A nanobody against a helix-turn-helix regulator from Gaiella

The target was a helix-turn-helix transcriptional regulator from Gaiella sp., and the sequence used may represent just one domain of the protein.

Target sequence: MTSLLAEILEGEPLTERETEILEGVAEGETAVQTGRRLYLSSETVKGYRKRVIAKLGARNAPHAVAVAIRRGLLPLSPSGMHRPIPVQIRAHAGRAERSR

Starting nanobody (VHH) sequence: QVQLVETGGGSVQAGDSLTLSCAASERIDSIDILGWYRQVPGKEREPVAALLVSSGRTNYADSVEGRFTISRDNAKNTMYLRMSSLKPEDTAVYYCAALRLGYDGIDPLYWGQGTQVTVSS

In silico complex, binder last:
């Protein structure tokens, strides 16, 4: 029951392959889509995702992306992660989500 | 598939040392994490020691930290738990375990059949 096994992985550096897997999560890819891009089965991708989550001490895959960005292990992609953002303005205060 | 067989259990006195062995049917290099668990009758199986194969990093339960040492011998496909300064509360069935992470999206944990350690006061 204990997370002793997950704890032993926490803090271990990501490999190049593991970084490529996490980049897929950051881009919104499914495990199948990442597997197609990296020539891996979707089951292998899911296994890598679990390992990355444990290494970063994250709760889930989205949290792992956030942790990796905070630590400089993944860049904020100025063009590669672009998605249209619905504009819904209720206050115009120059907040961080609107200043850039 | 990995098959694990524990040996080295027995009855000892408080303060004694004992080394458990776990022979694996596959080379240990194909395993990501090696571990030892123990179970007291009527309680859940609990982890006591783990070793990350890639780096040699170890982790221990607080109750055994400083007294137990996990190690391996790749040439013999064997892992060990050296237990020193044994206490009556260390009495349990000890199981070795092996885990392969990320291989097929499943975290299989292979278990041995267990070996009894009894520590008398």
């Amino acid at each position: 029951m204990t997370s002793l096994l997950a704890e032993i992985l926490e803090g271990e550096p990501l490999t190049e392959r593991e970084t490529e897997i996490l980049e897929g999560v950051a881009e919104g890819e499914t495990a199948v889509q990442t597997g197609r891009r990296l020539y891996l089965s979707s089951e292998t991708v899911k296994g890598y995702r679990k390992r990355v989550i444990a290494k970063l001490g994250a709760r889930n895959a989205p949290h792992a992306v956030a942790v990796a960005i905070r630590r400089g292990l993944l860049p904020l992609s100025p063009s590669g992660m672009h998605r249209p953002i619905p504009v819904q303005i209720r206050a115009h205060a120059g907040r961080a989500e609107r200043s850039r | 598939q990995v098959q694990l067989v524990e040996t080295g259990g027995g009855s000892v006195q408080a303060g004694d040392s004992l080394t458990l062995s776990c022979a694996a049917s596959e080379r240990i290099d194909s395993i990501d994490i090696l571990g030892w668990y123990r179970q007291v009758p009527g309680k859940e199986r609990e982890p006591v020691a783990a070793l990350l194969v890639s780096s040699g990093r170890t982790n221990y339960a607080d109750s055994v930290e400083g007294r137990f040492t996990i190690s391996r011998d790749n040439a013999k496909n064997t892992m060990y738990l050296r237990m020193s300064s044994l206490k009556p509360e260390d009495t349990a069935v000890y199981y070795c375990a092996a885990l392969r992470l990320g291989y097929d999206g499943i975290d299989p944990l292979y278990w041995g059949q267990g070996t009894q350690v009894t520590v008398s006061s």

The site comprised the target's N-terminal helix and adjoining loop residues, between M1 and E12, together with a helical stretch between E43 and A54. Residues are numbered sequentially along each chain, without an antibody numbering scheme. Every structure and outcome described here came from computation, with designs judged at their predicted interfaces, and nothing was measured.

Each design was built on, and compared with, the best one so far, called the template. The first template was the starting nanobody, for which the prediction gave no reliable placement on the target.

Design 1. The change R57→W replaced a flexible, positively charged side chain in the binder's CDR2 with a large aromatic one. With the template's position uncertain, R57 had no assignable partners. The design ranked worse. It too lacked a dependable pose, so no particular contact could account for the decline.

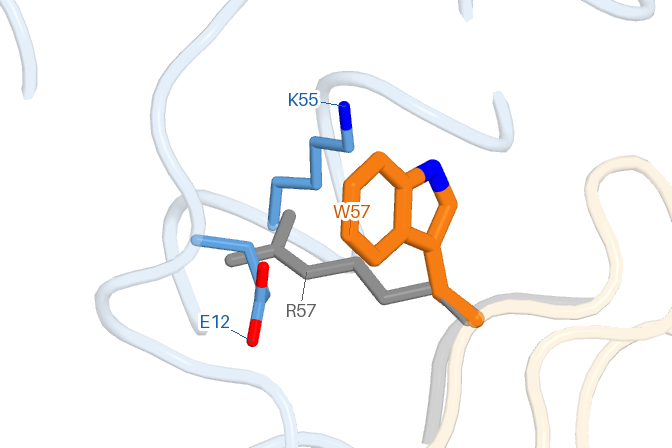
R57→W near target E12 and K55, with the old binder laid onto the new pose; in all close-ups the old side chain is gray, the new one orange and target residues blue. Only one of the repeated predictions is pictured each time, with dashes for its possible hydrogen bonds; some don't hold up in repeat predictions, and the text doesn't count them.

Design 2. The binder received D32→Q and I33→M in CDR1, along with L52→I in CDR2. None of the original residues had known contacts. The predicted effect was negative, and the placement remained unresolved. The set removed a charge and reshaped two hydrophobic side chains, but their separate effects could not be distinguished.

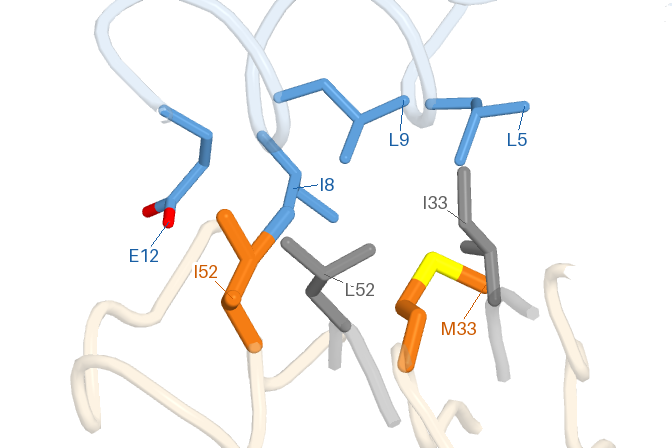
L52→I and I33→M, shown with target L5, I8, L9 and E12.

Design 3. L52→I was paired with N59→L, also in CDR2, and L101→Y in CDR3, again at positions with no established partners. This combination came out behind in the prediction. No credible interface emerged to explain it. Although L52→I appeared in both this design and the previous one, it was never tested alone and could not be singled out as the cause.

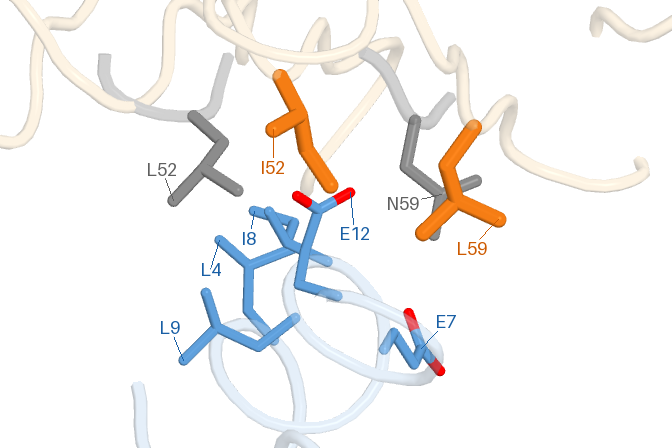
L52→I and N59→L, shown with target L4, E7, I8, L9 and E12.

Design 4. D104→L exchanged an acidic CDR3 residue, whose contacts were undefined, for a hydrophobic one. The ranking was essentially unchanged, and the starting nanobody remained the template. The new leucine grazed target E43. Removing a negative charge near a glutamate can relieve repulsion, but no net benefit was apparent here.

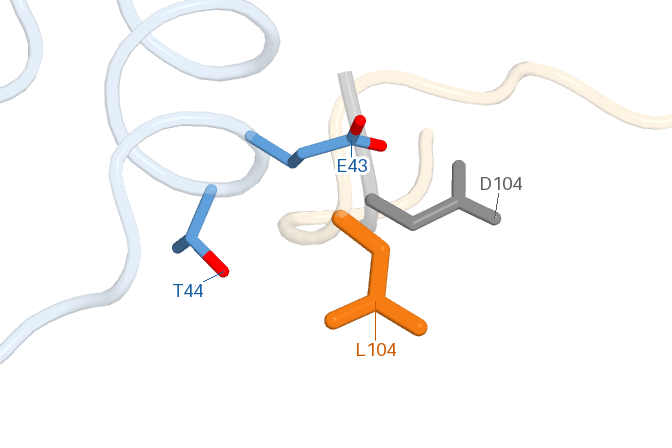
D104→L beside target E43 and T44.

Design 5. L101→I moved the branch point of a CDR3 side chain while preserving its size and hydrophobicity. The leucine had no identifiable target partner. The prediction was indifferent to the change. The nanobody still had no settled position, suggesting that so conservative a replacement did little to alter how the loop met the target.

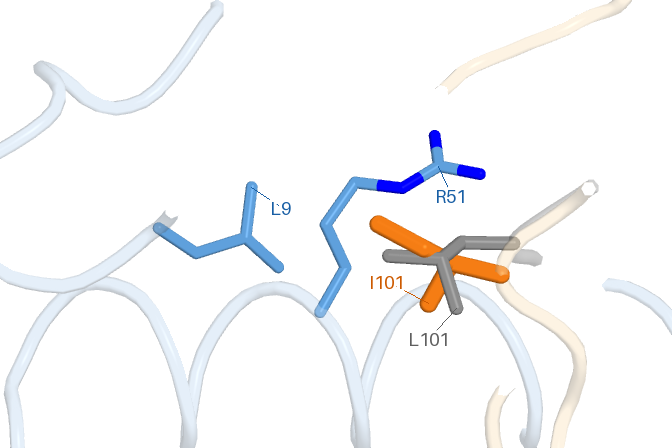
L101→I, shown with target L9 and R51.

Design 6. L101→G removed the same leucine's side chain altogether, again starting from a template with unknown contacts. The change was predicted to stabilize the complex, and this design became the template. G101 made only light contact with target R51, but the nanobody now had a pose in which its contacts could be traced. Since isoleucine had made no difference, the gain probably came from shedding bulk or from glycine's backbone freedom, either of which could help CDR3 settle against the target.

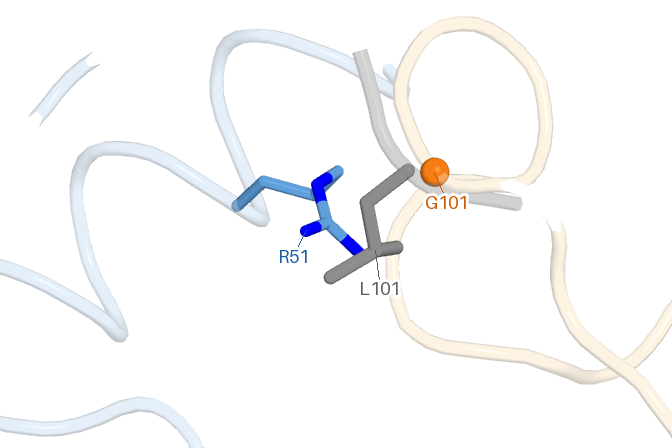
L101→G near target R51, with the old binder laid onto the new pose.

Design 7. T58→I made a CDR2 residue more hydrophobic at a point where it brushed target I8. The design ranked level with the template and was not carried forward. Isoleucine touched I8 just as lightly. The position apparently lay too near the margin of the interface for extra hydrophobic surface to be useful.

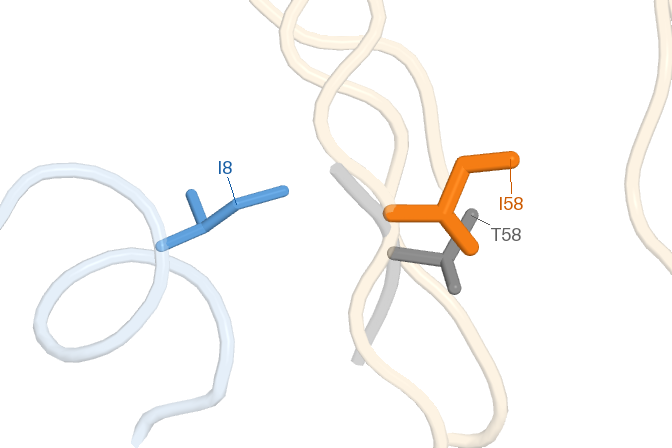
T58→I next to target I8.

Design 8. L52→D put a carboxylate in place of a CDR2 leucine that rested against target I8 and E12. This was predicted to destabilize the complex severely, and the nanobody no longer had a reliable pose. Aspartate would be a poor match for both neighbors, offering little nonpolar surface to I8 and bringing a like charge close to E12. The cost of burying that charge may have added to the penalty.

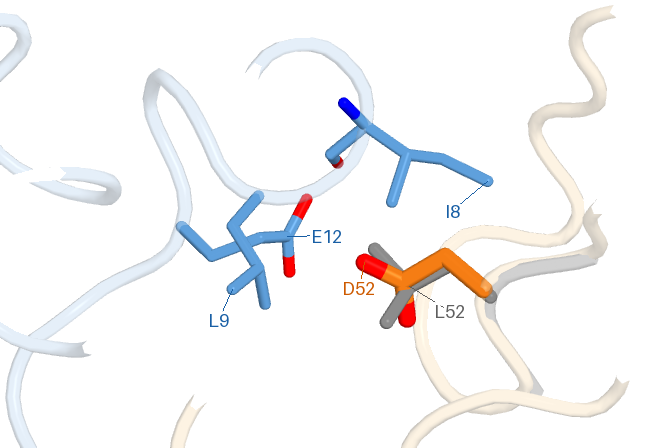
L52→D among target I8, L9 and E12, with the variant laid onto the template's pose.

Design 9. I106→V shortened a CDR3 side chain that lay against target K50 and R51. The predicted effect was neutral, so the template was retained. Valine kept the contact with K50 and packed against A6 instead of R51, while the backbone of binder G105 lost a hydrogen bond to R51. The gains and losses may have balanced, suggesting some latitude in how an aliphatic residue could sit here.

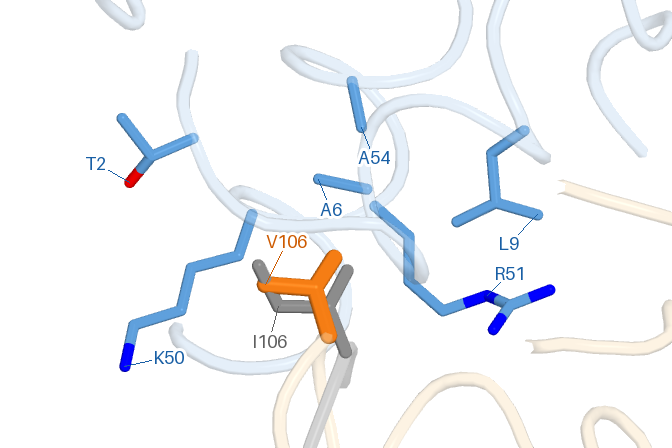
I106→V, shown with target T2, A6, L9, K50, R51 and A54.

Design 10. S54→T added a methyl group to a CDR2 serine that made glancing contact with target E12. The design came out even with the template, which stayed in place. Threonine had no persistent target contact, implying that the serine's approach to E12 had contributed little.

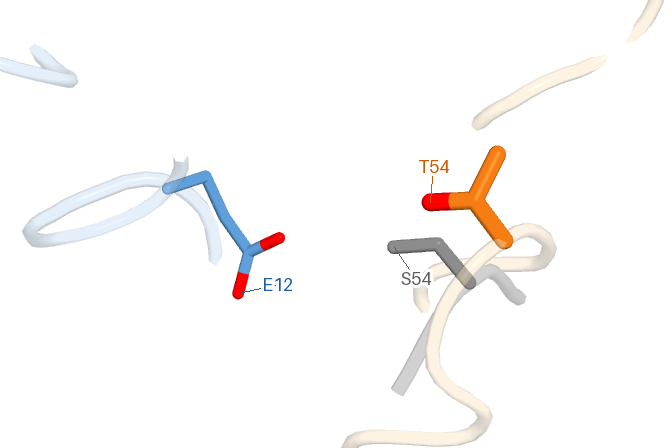
S54→T near target E12.

Design 11. R57→I revisited a CDR2 position whose partners were now visible. The arginine formed a salt bridge with target E12, donated hydrogen bonds to the backbone at I8 and E10, and lay along I8. The design ranked far worse, and its placement became uncertain. Isoleucine could supply hydrophobic surface, but neither the charge nor the hydrogen bonds. Together with the earlier result for tryptophan, this suggested that the site favored arginine's reach and its guanidinium group, which suits the exposed carbonyls at the end of a helix.

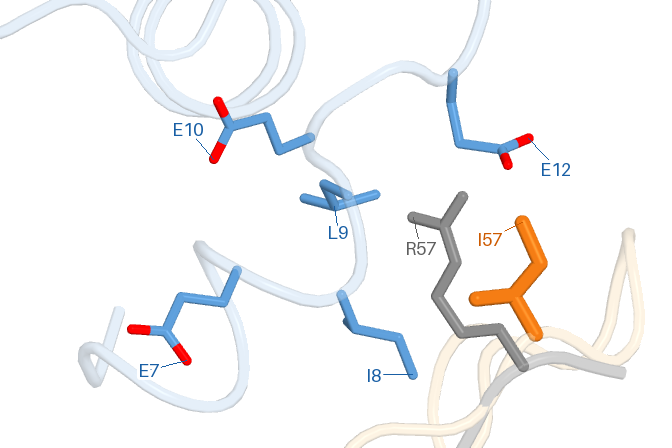
R57→I, shown with target E7, I8, L9, E10 and E12.

Design 12. CDR3 received R100→I, D104→E and I106→L together. Neither R100 nor D104 had a lasting target contact, whereas I106 leaned on target K50 and R51. The combination was predicted to boost binding, and all three changes joined L101→G in the template. I100 stayed clear of the target, E104 skimmed G47, and L106 spread light contacts over T2, L5, L9, K50, R51 and A54. Binder P108 lost its packing against L5. These modest contacts did not clearly explain the gain, and no single change could be credited with it.

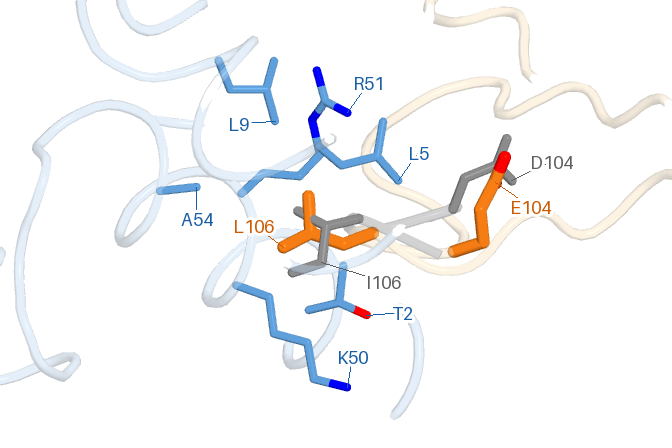
I106→L and D104→E, shown with target T2, L5, L9, K50, R51 and A54.

Design 13. S55→H and T58→L in CDR2 were combined with G102→Q in CDR3. The original residues made only faint contacts: S55 with target E12, T58 with I8, and G102 with G47, Y48 and R51. The design fell behind the template in the prediction. Yet H55 packed against E12 and hydrogen-bonded to it, L58 still grazed I8, and both Q102 and the neighboring binder Y103 packed against Y48. The added contacts did not explain the decline. A side chain at 102 may have disturbed the loop, but the three changes could not be separated.

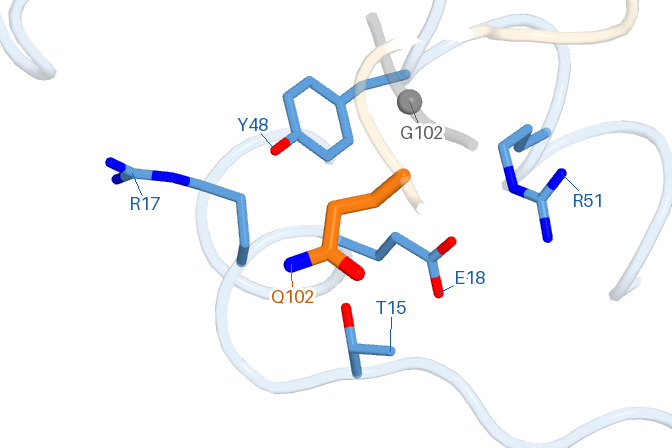
G102→Q, shown with target T15, R17, E18, Y48 and R51.

Design 14. G105→R introduced a long, basic side chain where CDR3 passed lightly over target G47 and R51. The change was predicted to diminish binding. R105 found no stable partner on the target. The loop may have needed glycine's compactness or flexibility, and a positive charge would also be unwelcome near target K50 and R51.

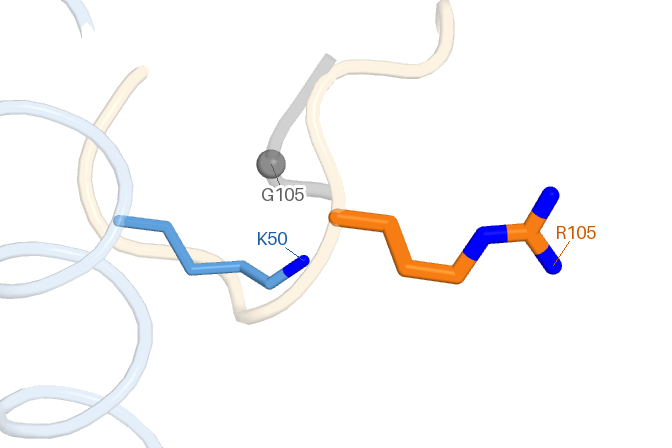
G105→R near target K50, with the old binder laid onto the new pose.

Design 15. Y103→G removed an aromatic CDR3 side chain that packed against target T44. The predicted effect was strongly positive, and the design became the template. G103 lay in light contact with E43, T44, G47 and Y48. Elsewhere, binder L106 now packed against A54, while binder I33 lost its packing against L5. The tyrosine may have propped the loop away from the helix, so that removing it let the backbone approach and L106 seat more fully. Target G47, itself lacking a side chain, would suit such a close approach.

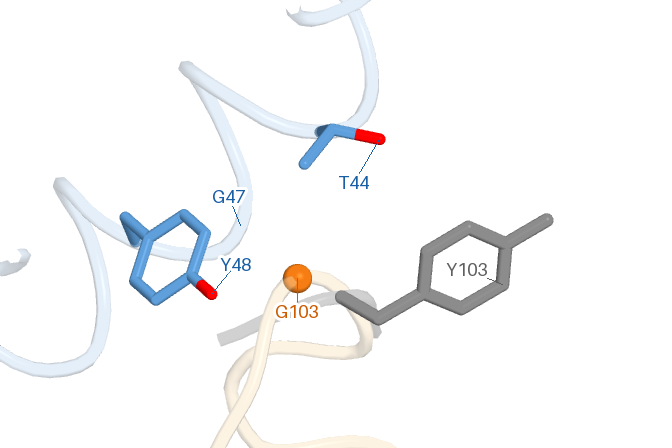
Y103→G beside target T44, G47 and Y48.

Design 16. T58→R placed a positive charge at the CDR2 position that skirted target I8. The ranking hardly moved, and the template was kept. Arginine retained only the same marginal contact. With isoleucine also neutral here, the side chain at 58 seemed to play little part in recognition.

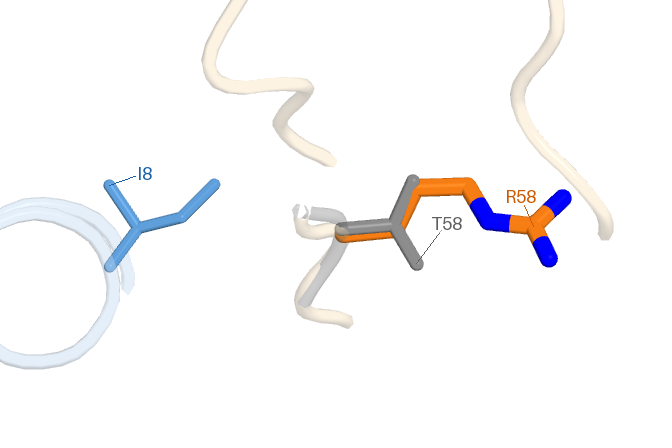
T58→R next to target I8.

Design 17. G102→W installed the largest side chain at a CDR3 glycine that lightly touched target G47, Y48 and R51. The design came out far behind in the prediction. Tryptophan packed against Y48, and the backbone of binder G101 gained a hydrogen bond to R51. However, binder N59 lost its packing against I8, as did L106 against A54. Accommodating the ring probably shifted the nanobody at the expense of contacts in both CDR2 and CDR3, a reading compatible with the decline of the design containing Q102.

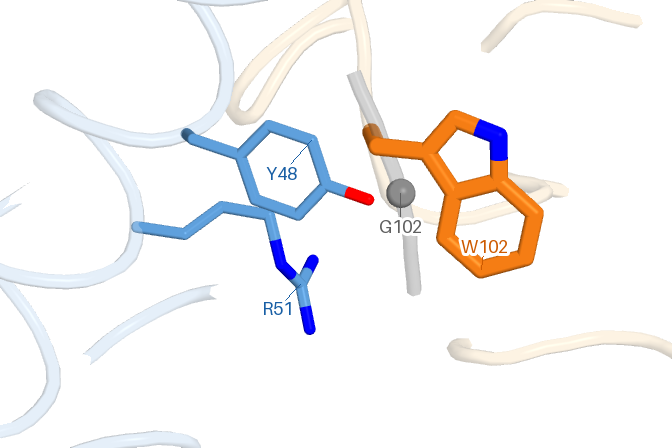
G102→W, shown with target Y48 and R51.

The best design overall was design 15, which carried R100→I, L101→G, Y103→G, D104→E and I106→L, all in CDR3. It ranked far better than the starting nanobody, and its interface was predicted with confidence.

Final nanobody sequence: QVQLVETGGGSVQAGDSLTLSCAASERIDSIDILGWYRQVPGKEREPVAALLVSSGRTNYADSVEGRFTISRDNAKNTMYLRMSSLKPEDTAVYYCAALIGGGEGLDPLYWGQGTQVTVSS

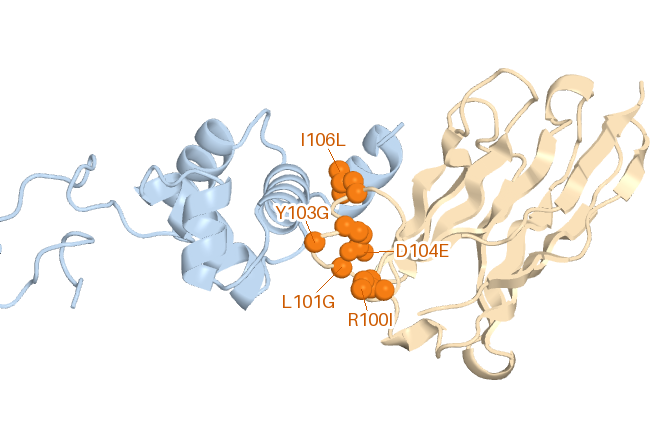
The whole final complex, with the target pale blue, the binder pale orange and the side chains that differ from the start as orange spheres.

For this target, the predictions favored hydrophobic coverage of the N-terminal helix, bordered by specific polar contacts. In CDR2, binder L52 covered target I8 and E12, while R57 paired with E12, packed against I8 and hydrogen-bonded to the backbone at E7, I8 and E10. Binder N59 rested against L4 and I8, with hydrogen bonds to E7 and the L4 backbone. Binder I33 met target L9, L99 met L5, framework P47 met M1 and L4, and D32 formed a salt bridge with R51. Of these positions, only 52 and 57 were changed individually, and the results favored keeping a nonpolar residue at the first and arginine at the second.

In CDR3, the predictions favored glycine at 101, 102, 103 and 105, probably to let the loop lie close to the helix bearing target G47 and R51. They also supported an aliphatic residue at 106, where leucine packed against target T2, A6 and A54. Binder positions 54 and 58 tolerated the single changes tried but offered no gain. The features to avoid were an acidic residue at 52, loss of the arginine at 57, and bulky side chains at the CDR3 glycine positions, even when they added contacts of their own.